Scientist: The target is the YcgL domain-containing protein AHAT_33570 from Alteromonadaceae, possibly just one domain of it: MFCAVYKSLKKQQTYLYIEKKDDFSPVPASLLELMGAKELVMLVPKRPTKDFASVEINTLEAAFKEQGYYLQLPPPPENYLKQHLAAQAKAKND

The starting antibody Fv, numbered sequentially along each chain, is: VH: QVQLVQSGAEVKKPGSSVKVSCKASGYTFKFHSMEWVRQAPGQGLEWMGIILILLRYTDYNQRFKGRVTITADESTSTAYMELSSLRSEDTAVYYCARSNSEIAFALDLWGQGTLVTVSS VL: DIVMTQTPLSLSVTPGQPASISCRSSQSLLDDDGDTHLHWYLQKPGQSPQLLIYEVSNRASGVPDRFSGSGSGTDFTLKISRVEAEDVGVYYCMQNLFGLLTFGQGTKLEIK

Structure prediction before any mutation:
């Protein structure tokens, strides 16, 4: 097993990756509190190293080596800029 | 309820491409892997490749030398396998199958198969 | 590539008699966690393959207890204690130790 993936039931589209199933010891307590209840959603199989692994796999390996976990957040909402521009347009028309 | 439903049979000419779809239902598509296996008439099973949907990671059997591409669409819970530069020896039934991490990534759910016939 | 070799390739059995199918891998299927990545599938005539046994000896859901698997390292065996008519088909062993899957050639089981 390469890692276990947990979904936050509190934070939408937020996933925590750890190297050992049910071993949250590397994860800061403040982060575990922020995530709240968690659900195991996937186990990722261990694969032999190829000449080139995916960018996603390389990112996980680096995070595991550096800190022992990886936190995947939802992408930043692209609509913050669109919301701001829409609000500006409404103010000018009013 | 839990099932994989594949697109229908196809007849193709050598040199063309085929894209087989596999629609998953009854389970959370992105939290599983999808694998593709083919079977030529009267022959055994041959693994083609895998997609880990959440990680967007693909890996392929090198026998196909870059002729196979596996993709997935999370919004429709559908996986696709495309085989290019078709040859007569690519005539086979193509299966999608879910690998299940809870049982050592064994293939516990299979599609009905899609017959692809390559003839001139 | 891990080569999977099945023997026999064909087996004809009188109903009610036992059957045994051997599978050998070109290298050990034991991983670092102590799990052995050997699985068995049955393809009945005209059907898709179905999972029969996973990790050497564990029966998949709905598989009768007359099916059993054993073995370790590179040598594995599927046994049917009492063959029934519904057991006709082709049996495949499969390894997925490194996520690159290979199947044995298949063993066709027929009723005498």

Colleague: All structures and binding changes here are computed predictions, not laboratory measurements.

Scientist: Does the first candidate, VH L55Y, improve binding to the target?

Colleague: No, it is predicted to be a regression. VH L55, in CDR-H2, rests against target Y17 and V44. Tyrosine has no reliable placement, but its rigid ring may be too large for a spot that suits leucine. The starting design remains the parent, the one we build on.

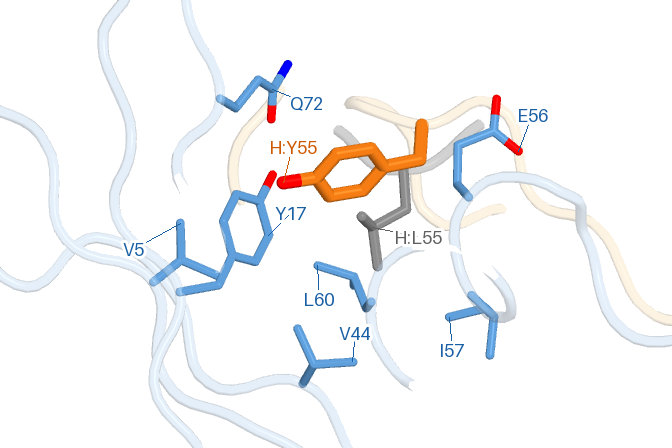
VH L55Y is overlaid on the parent's pose near target Y17 and V44, with the old side chain gray, the new one orange and target residues blue. Each close-up shows one of several predicted models, with close polar atoms joined by dashes; the text goes by what most predictions agree on, which may be fewer bonds.

Scientist: If VH S33R goes in, is the complex more or less stable?

Colleague: Less stable, by the prediction. This CDR-H1 serine only grazes target M42. Where arginine would sit is uncertain, so I can only infer that a long, charged side chain fits poorly beside that methionine.

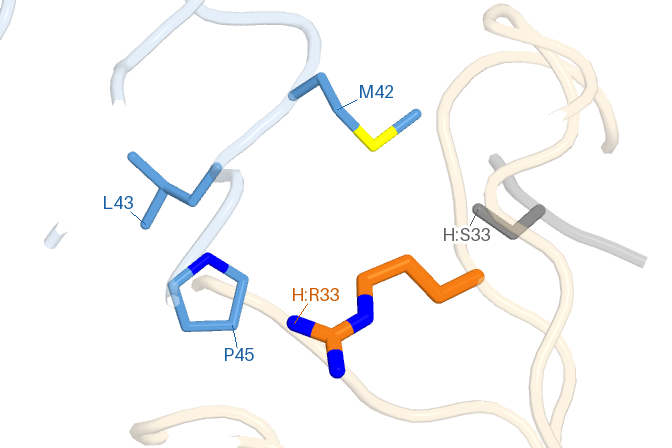
VH S33R is shown with target M42, L43 and P45.

Scientist: Suppose the parent acquires VH Y57K. Which way does binding move?

Colleague: Downward, most likely, in the model. The CDR-H2 tyrosine lies against target R47. Lysine could bring a positive charge close to that arginine, though its position is too uncertain to confirm any repulsion.

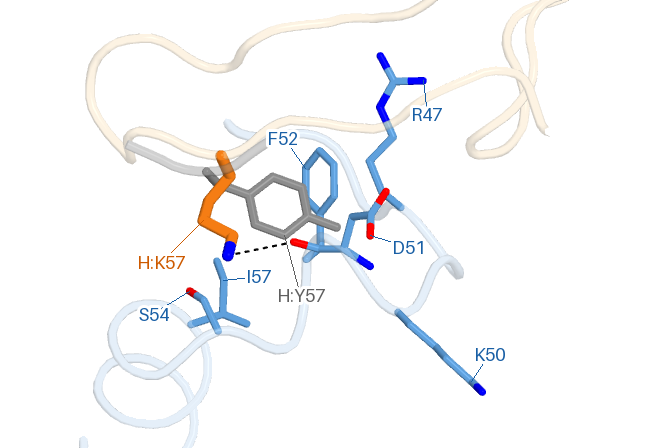
VH Y57K is shown with target R47, K50, F52 and I57.

Scientist: Would VL D32S be preferred over the parent for engaging the target?

Colleague: No, neither is predicted to bind better, so the aspartate stays. It sits in CDR-L1 and forms a salt bridge with target K46. Serine has no dependable pose, but it lacks the charge for that bridge, which suggests the bridge contributes little.

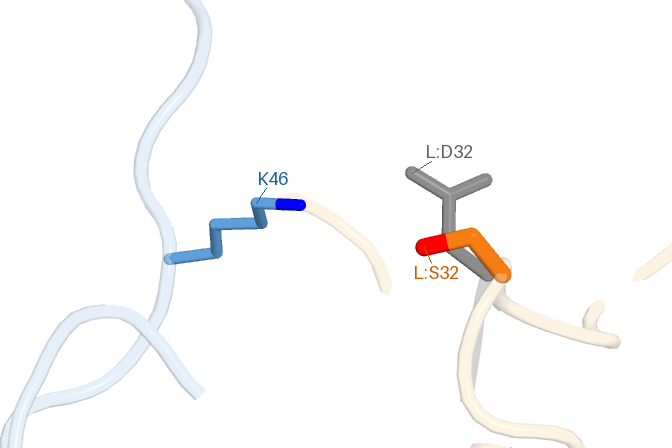
VL D32S is shown with target K46.

Scientist: Is VH F105L an improvement?

Colleague: No, predicted binding falls. VH F105, in CDR-H3, lies across target L43, V44 and P45. Leucine is also hydrophobic, but may cover less of that nonpolar stretch than a broad ring does. Its own contacts are unresolved.

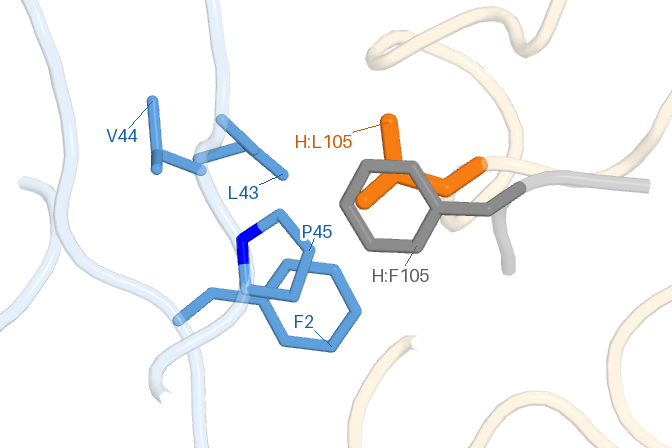
VH F105L is shown with target F2, L43, V44 and P45.

Scientist: Would VH L55K make the complex more or less stable?

Colleague: The modelled complex is less stable. Lysine cannot be placed with confidence, but it replaces the leucine touching target Y17 and V44. Burying a charge is costly, so this site probably favors a nonpolar side chain.

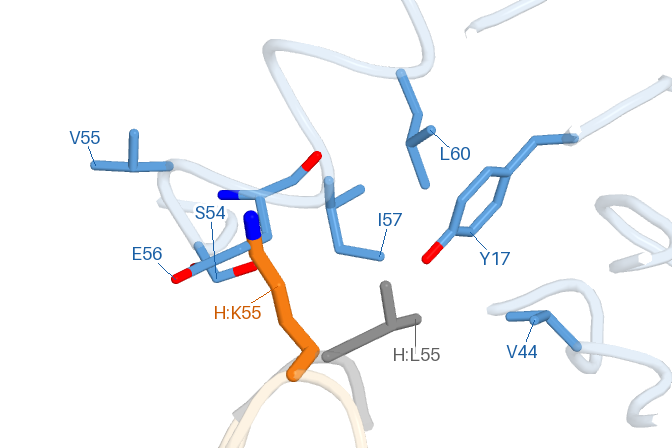
VH L55K is overlaid on the parent's pose near target Y17, V44, E56 and I57.

Scientist: And where does binding go with VH F31Q?

Colleague: It is expected to go down. The CDR-H1 phenylalanine nestles against target K7, Y15 and V41. There is no trustworthy pose for glutamine, but a flexible, polar amide is plausibly a poor substitute for a ring beside tyrosine and valine.

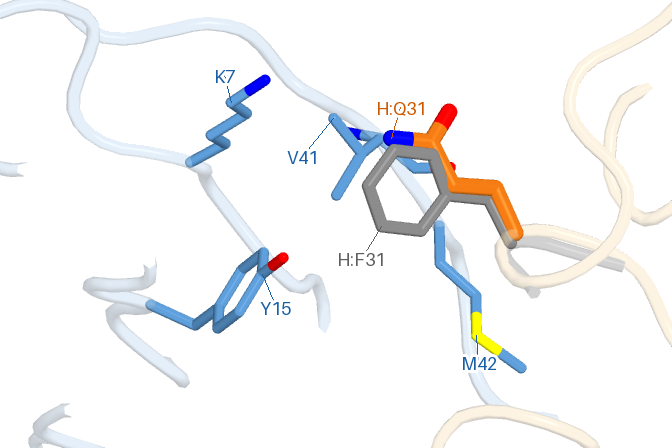
VH F31Q is overlaid on the parent's pose near target K7, Y15 and V41.

Scientist: Would VL D32Y be preferred over the parent?

Colleague: No, the parent is predicted to bind better. Tyrosine gives up the salt bridge to target K46, but so does serine, with no evident cost. That points to the ring's bulk as the likelier problem, although its placement is uncertain.

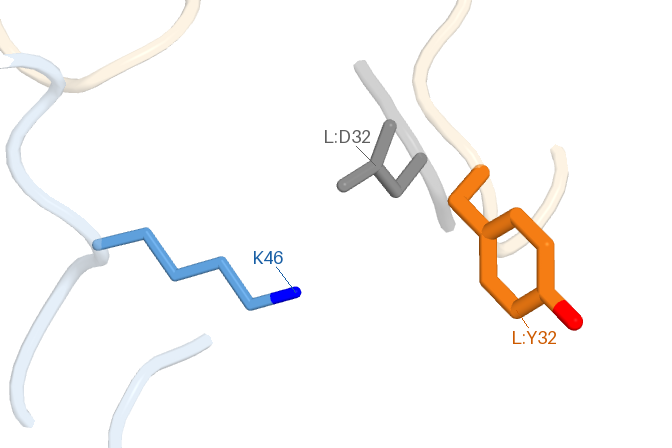
VL D32Y is shown with target K46.

Scientist: Does VH E102R represent an improvement in binding?

Colleague: Yes, a predicted improvement, and this candidate becomes the parent. The CDR-H3 glutamate has no consistent target contact, whereas arginine hydrogen-bonds to the backbone of target L40. Arginine reaches farther and can donate a hydrogen bond to a carbonyl, which a charged glutamate cannot.

CDR-H2 also gains contacts: VH L55 meets target E56 and I57, and VH R56 forms a salt bridge with target E56. The benefit may therefore be spread over both loops.

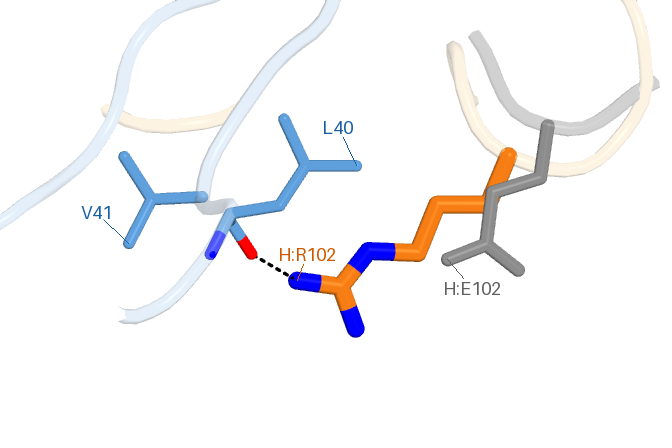
VH E102R is shown with target L40 and V41.

Scientist: If VH Y57N goes into this new parent, is the complex more or less stable?

Colleague: About equally stable in the prediction, so we keep tyrosine. In this parent it touches target R47, K50, S54 and I57. Asparagine instead hydrogen-bonds to the backbone of target D51 and F52 and leans on F52. Nearby, VH D59 picks up packing with target R47 and T49, plus a hydrogen bond to T49. These new interactions seem to offset the loss of the ring.

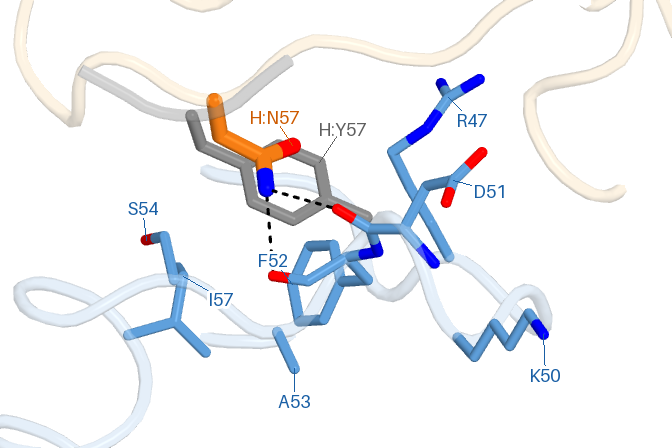
VH Y57N is shown with target R47, K50, D51 and F52.

Scientist: Suppose VH L55Y is added now, with VH R102 present. Which way does binding move?

Colleague: Sharply downward, according to the model. VH L55 is now surrounded by target Y17, V44, E56, I57 and L60. Tyrosine again has no settled pose. My inference is that this more enclosed site leaves even less room for a ring and its hydroxyl.

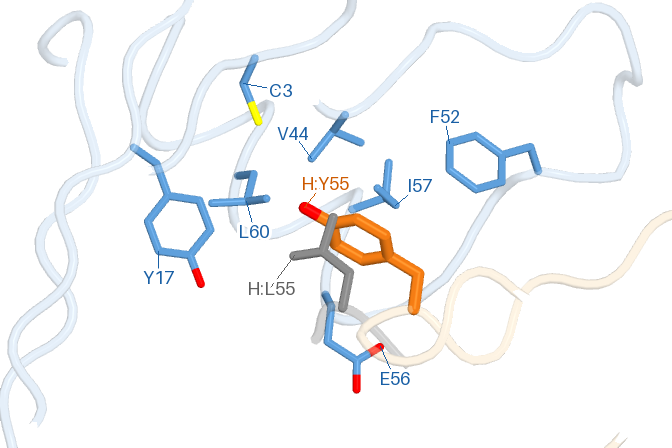
VH L55Y is shown with target Y17, V44, E56, I57 and L60.

Scientist: Would VH L52I be preferred over the parent?

Colleague: Yes, it is predicted to bind better, and it is carried forward. The CDR-H2 leucine only brushes target M42, V44 and P45, while isoleucine sits properly against P45. Branching closer to the backbone may put its nonpolar surface where the proline can meet it. The candidate ranks higher even though VH I50 loses contact with target R47.

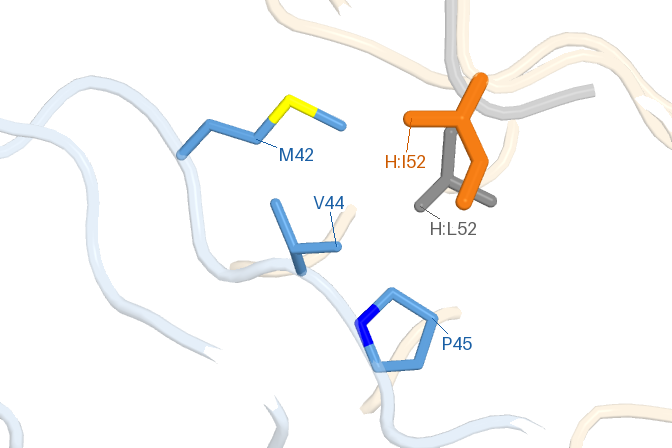
VH L52I is shown with target M42, V44 and P45.

Scientist: With VH L55F, is the complex more or less stable?

Colleague: Less stable, as computed, so leucine stays. Phenylalanine still touches target V44, E56, I57 and L60. However, the hydrogen bond from this position's backbone to target S54 disappears, and VH R56 no longer packs against target E56. The ring appears to fit only by disturbing the loop, suggesting that shape matters here as well as hydrophobicity.

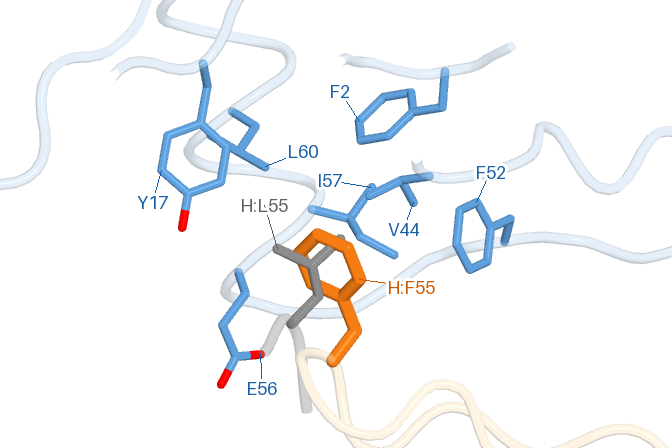
VH L55F is shown with target V44, E56, I57 and L60.

Scientist: If the parent acquires VL L100P, where does binding go?

Colleague: Predicted binding goes up by a large margin, and this becomes the parent. The CDR-L3 leucine touches target P48, whereas proline settles against target T49. Elsewhere, VH E35 gains a salt bridge with target R47, VH I52 reaches target V44, and VH L55 reaches target F2. In exchange, target R47 gives up its packing with VH Y57, its salt bridge with VH D59 and its hydrogen bond to the VL G99 backbone.

Proline restricts the backbone, so it may favor a loop shape that seats the target better. With so many contacts shifting, no single one can take the credit.

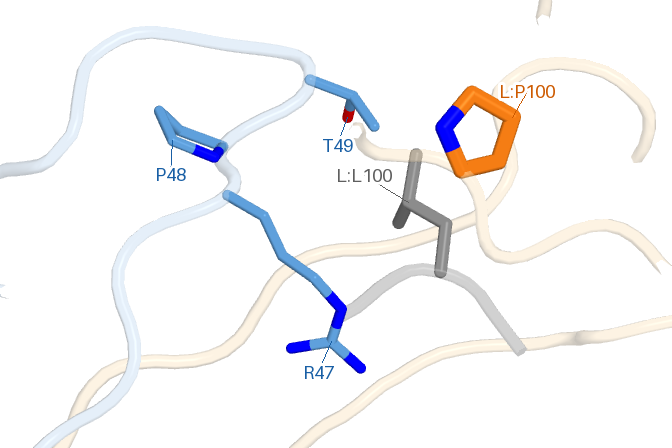
VL L100P is shown with target R47, P48 and T49.

Scientist: Does VH Y57M improve on that?

Colleague: No, it is a large predicted regression. Tyrosine here lies against target K50, F52 and I57, and methionine keeps only F52 and I57. VH I52 also loses target V44, and VH L55 loses both target F2 and its backbone hydrogen bond to target S54. A hydrogen bond gained between VH K30 and target Y15 apparently cannot compensate. Methionine offers neither tyrosine's broad face nor the hydrogen bonds asparagine makes in an earlier parent, which may leave CDR-H2 less well anchored.

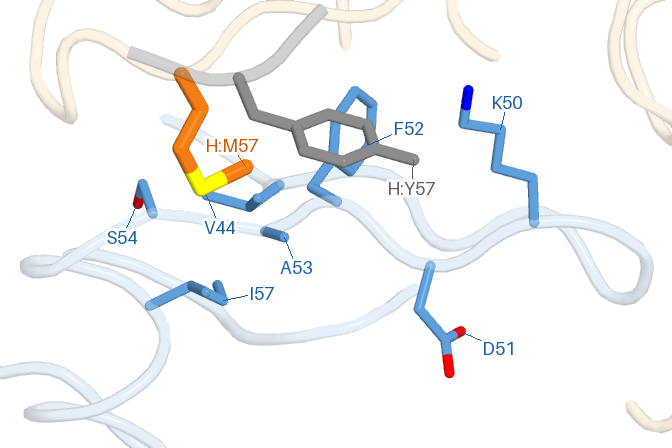
VH Y57M is shown with target V44, K50, F52, S54 and I57.

Scientist: Which candidate ranks highest overall?

Colleague: The one combining VH E102R, VH L52I and VL L100P. It ranks far above the start, and its interface is predicted with confidence: VH: QVQLVQSGAEVKKPGSSVKVSCKASGYTFKFHSMEWVRQAPGQGLEWMGIIIILLRYTDYNQRFKGRVTITADESTSTAYMELSSLRSEDTAVYYCARSNSRIAFALDLWGQGTLVTVSS VL: DIVMTQTPLSLSVTPGQPASISCRSSQSLLDDDGDTHLHWYLQKPGQSPQLLIYEVSNRASGVPDRFSGSGSGTDFTLKISRVEAEDVGVYYCMQNLFGPLTFGQGTKLEIK

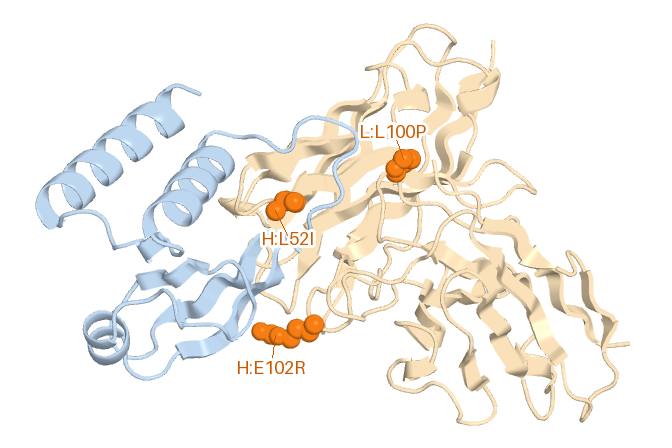
The whole final complex is shown with the target pale blue, the binder pale orange and the side chains that differ from the start as orange spheres.

Scientist: So what does this target want from a binder?

Colleague: The predictions favor a closely fitted nonpolar core. That means aromatic rings at VH 31, against target Y15 and V41, and at VH 105, across target L43 to P45. It also means isoleucine at VH 52, beside target V44 and P45, and leucine at VH 55, among target F2, V44, I57 and L60.

Around that core, they favor arginine at VH 102 to reach the target L40 backbone, and proline at VL 100 against target T49. In the final model, VH E35 pairs with target R47 and VH R56 with target E56, though neither position is mutated in this series. VH 57 suits tyrosine, with asparagine comparable in an earlier parent.

They disfavor aromatic rings or lysine at VH 55, lysine or methionine at VH 57, glutamine at VH 31 and leucine at VH 105. They also argue against replacing the small side chains at VH 33 and VL 32 with bulky ones, at least arginine and tyrosine respectively.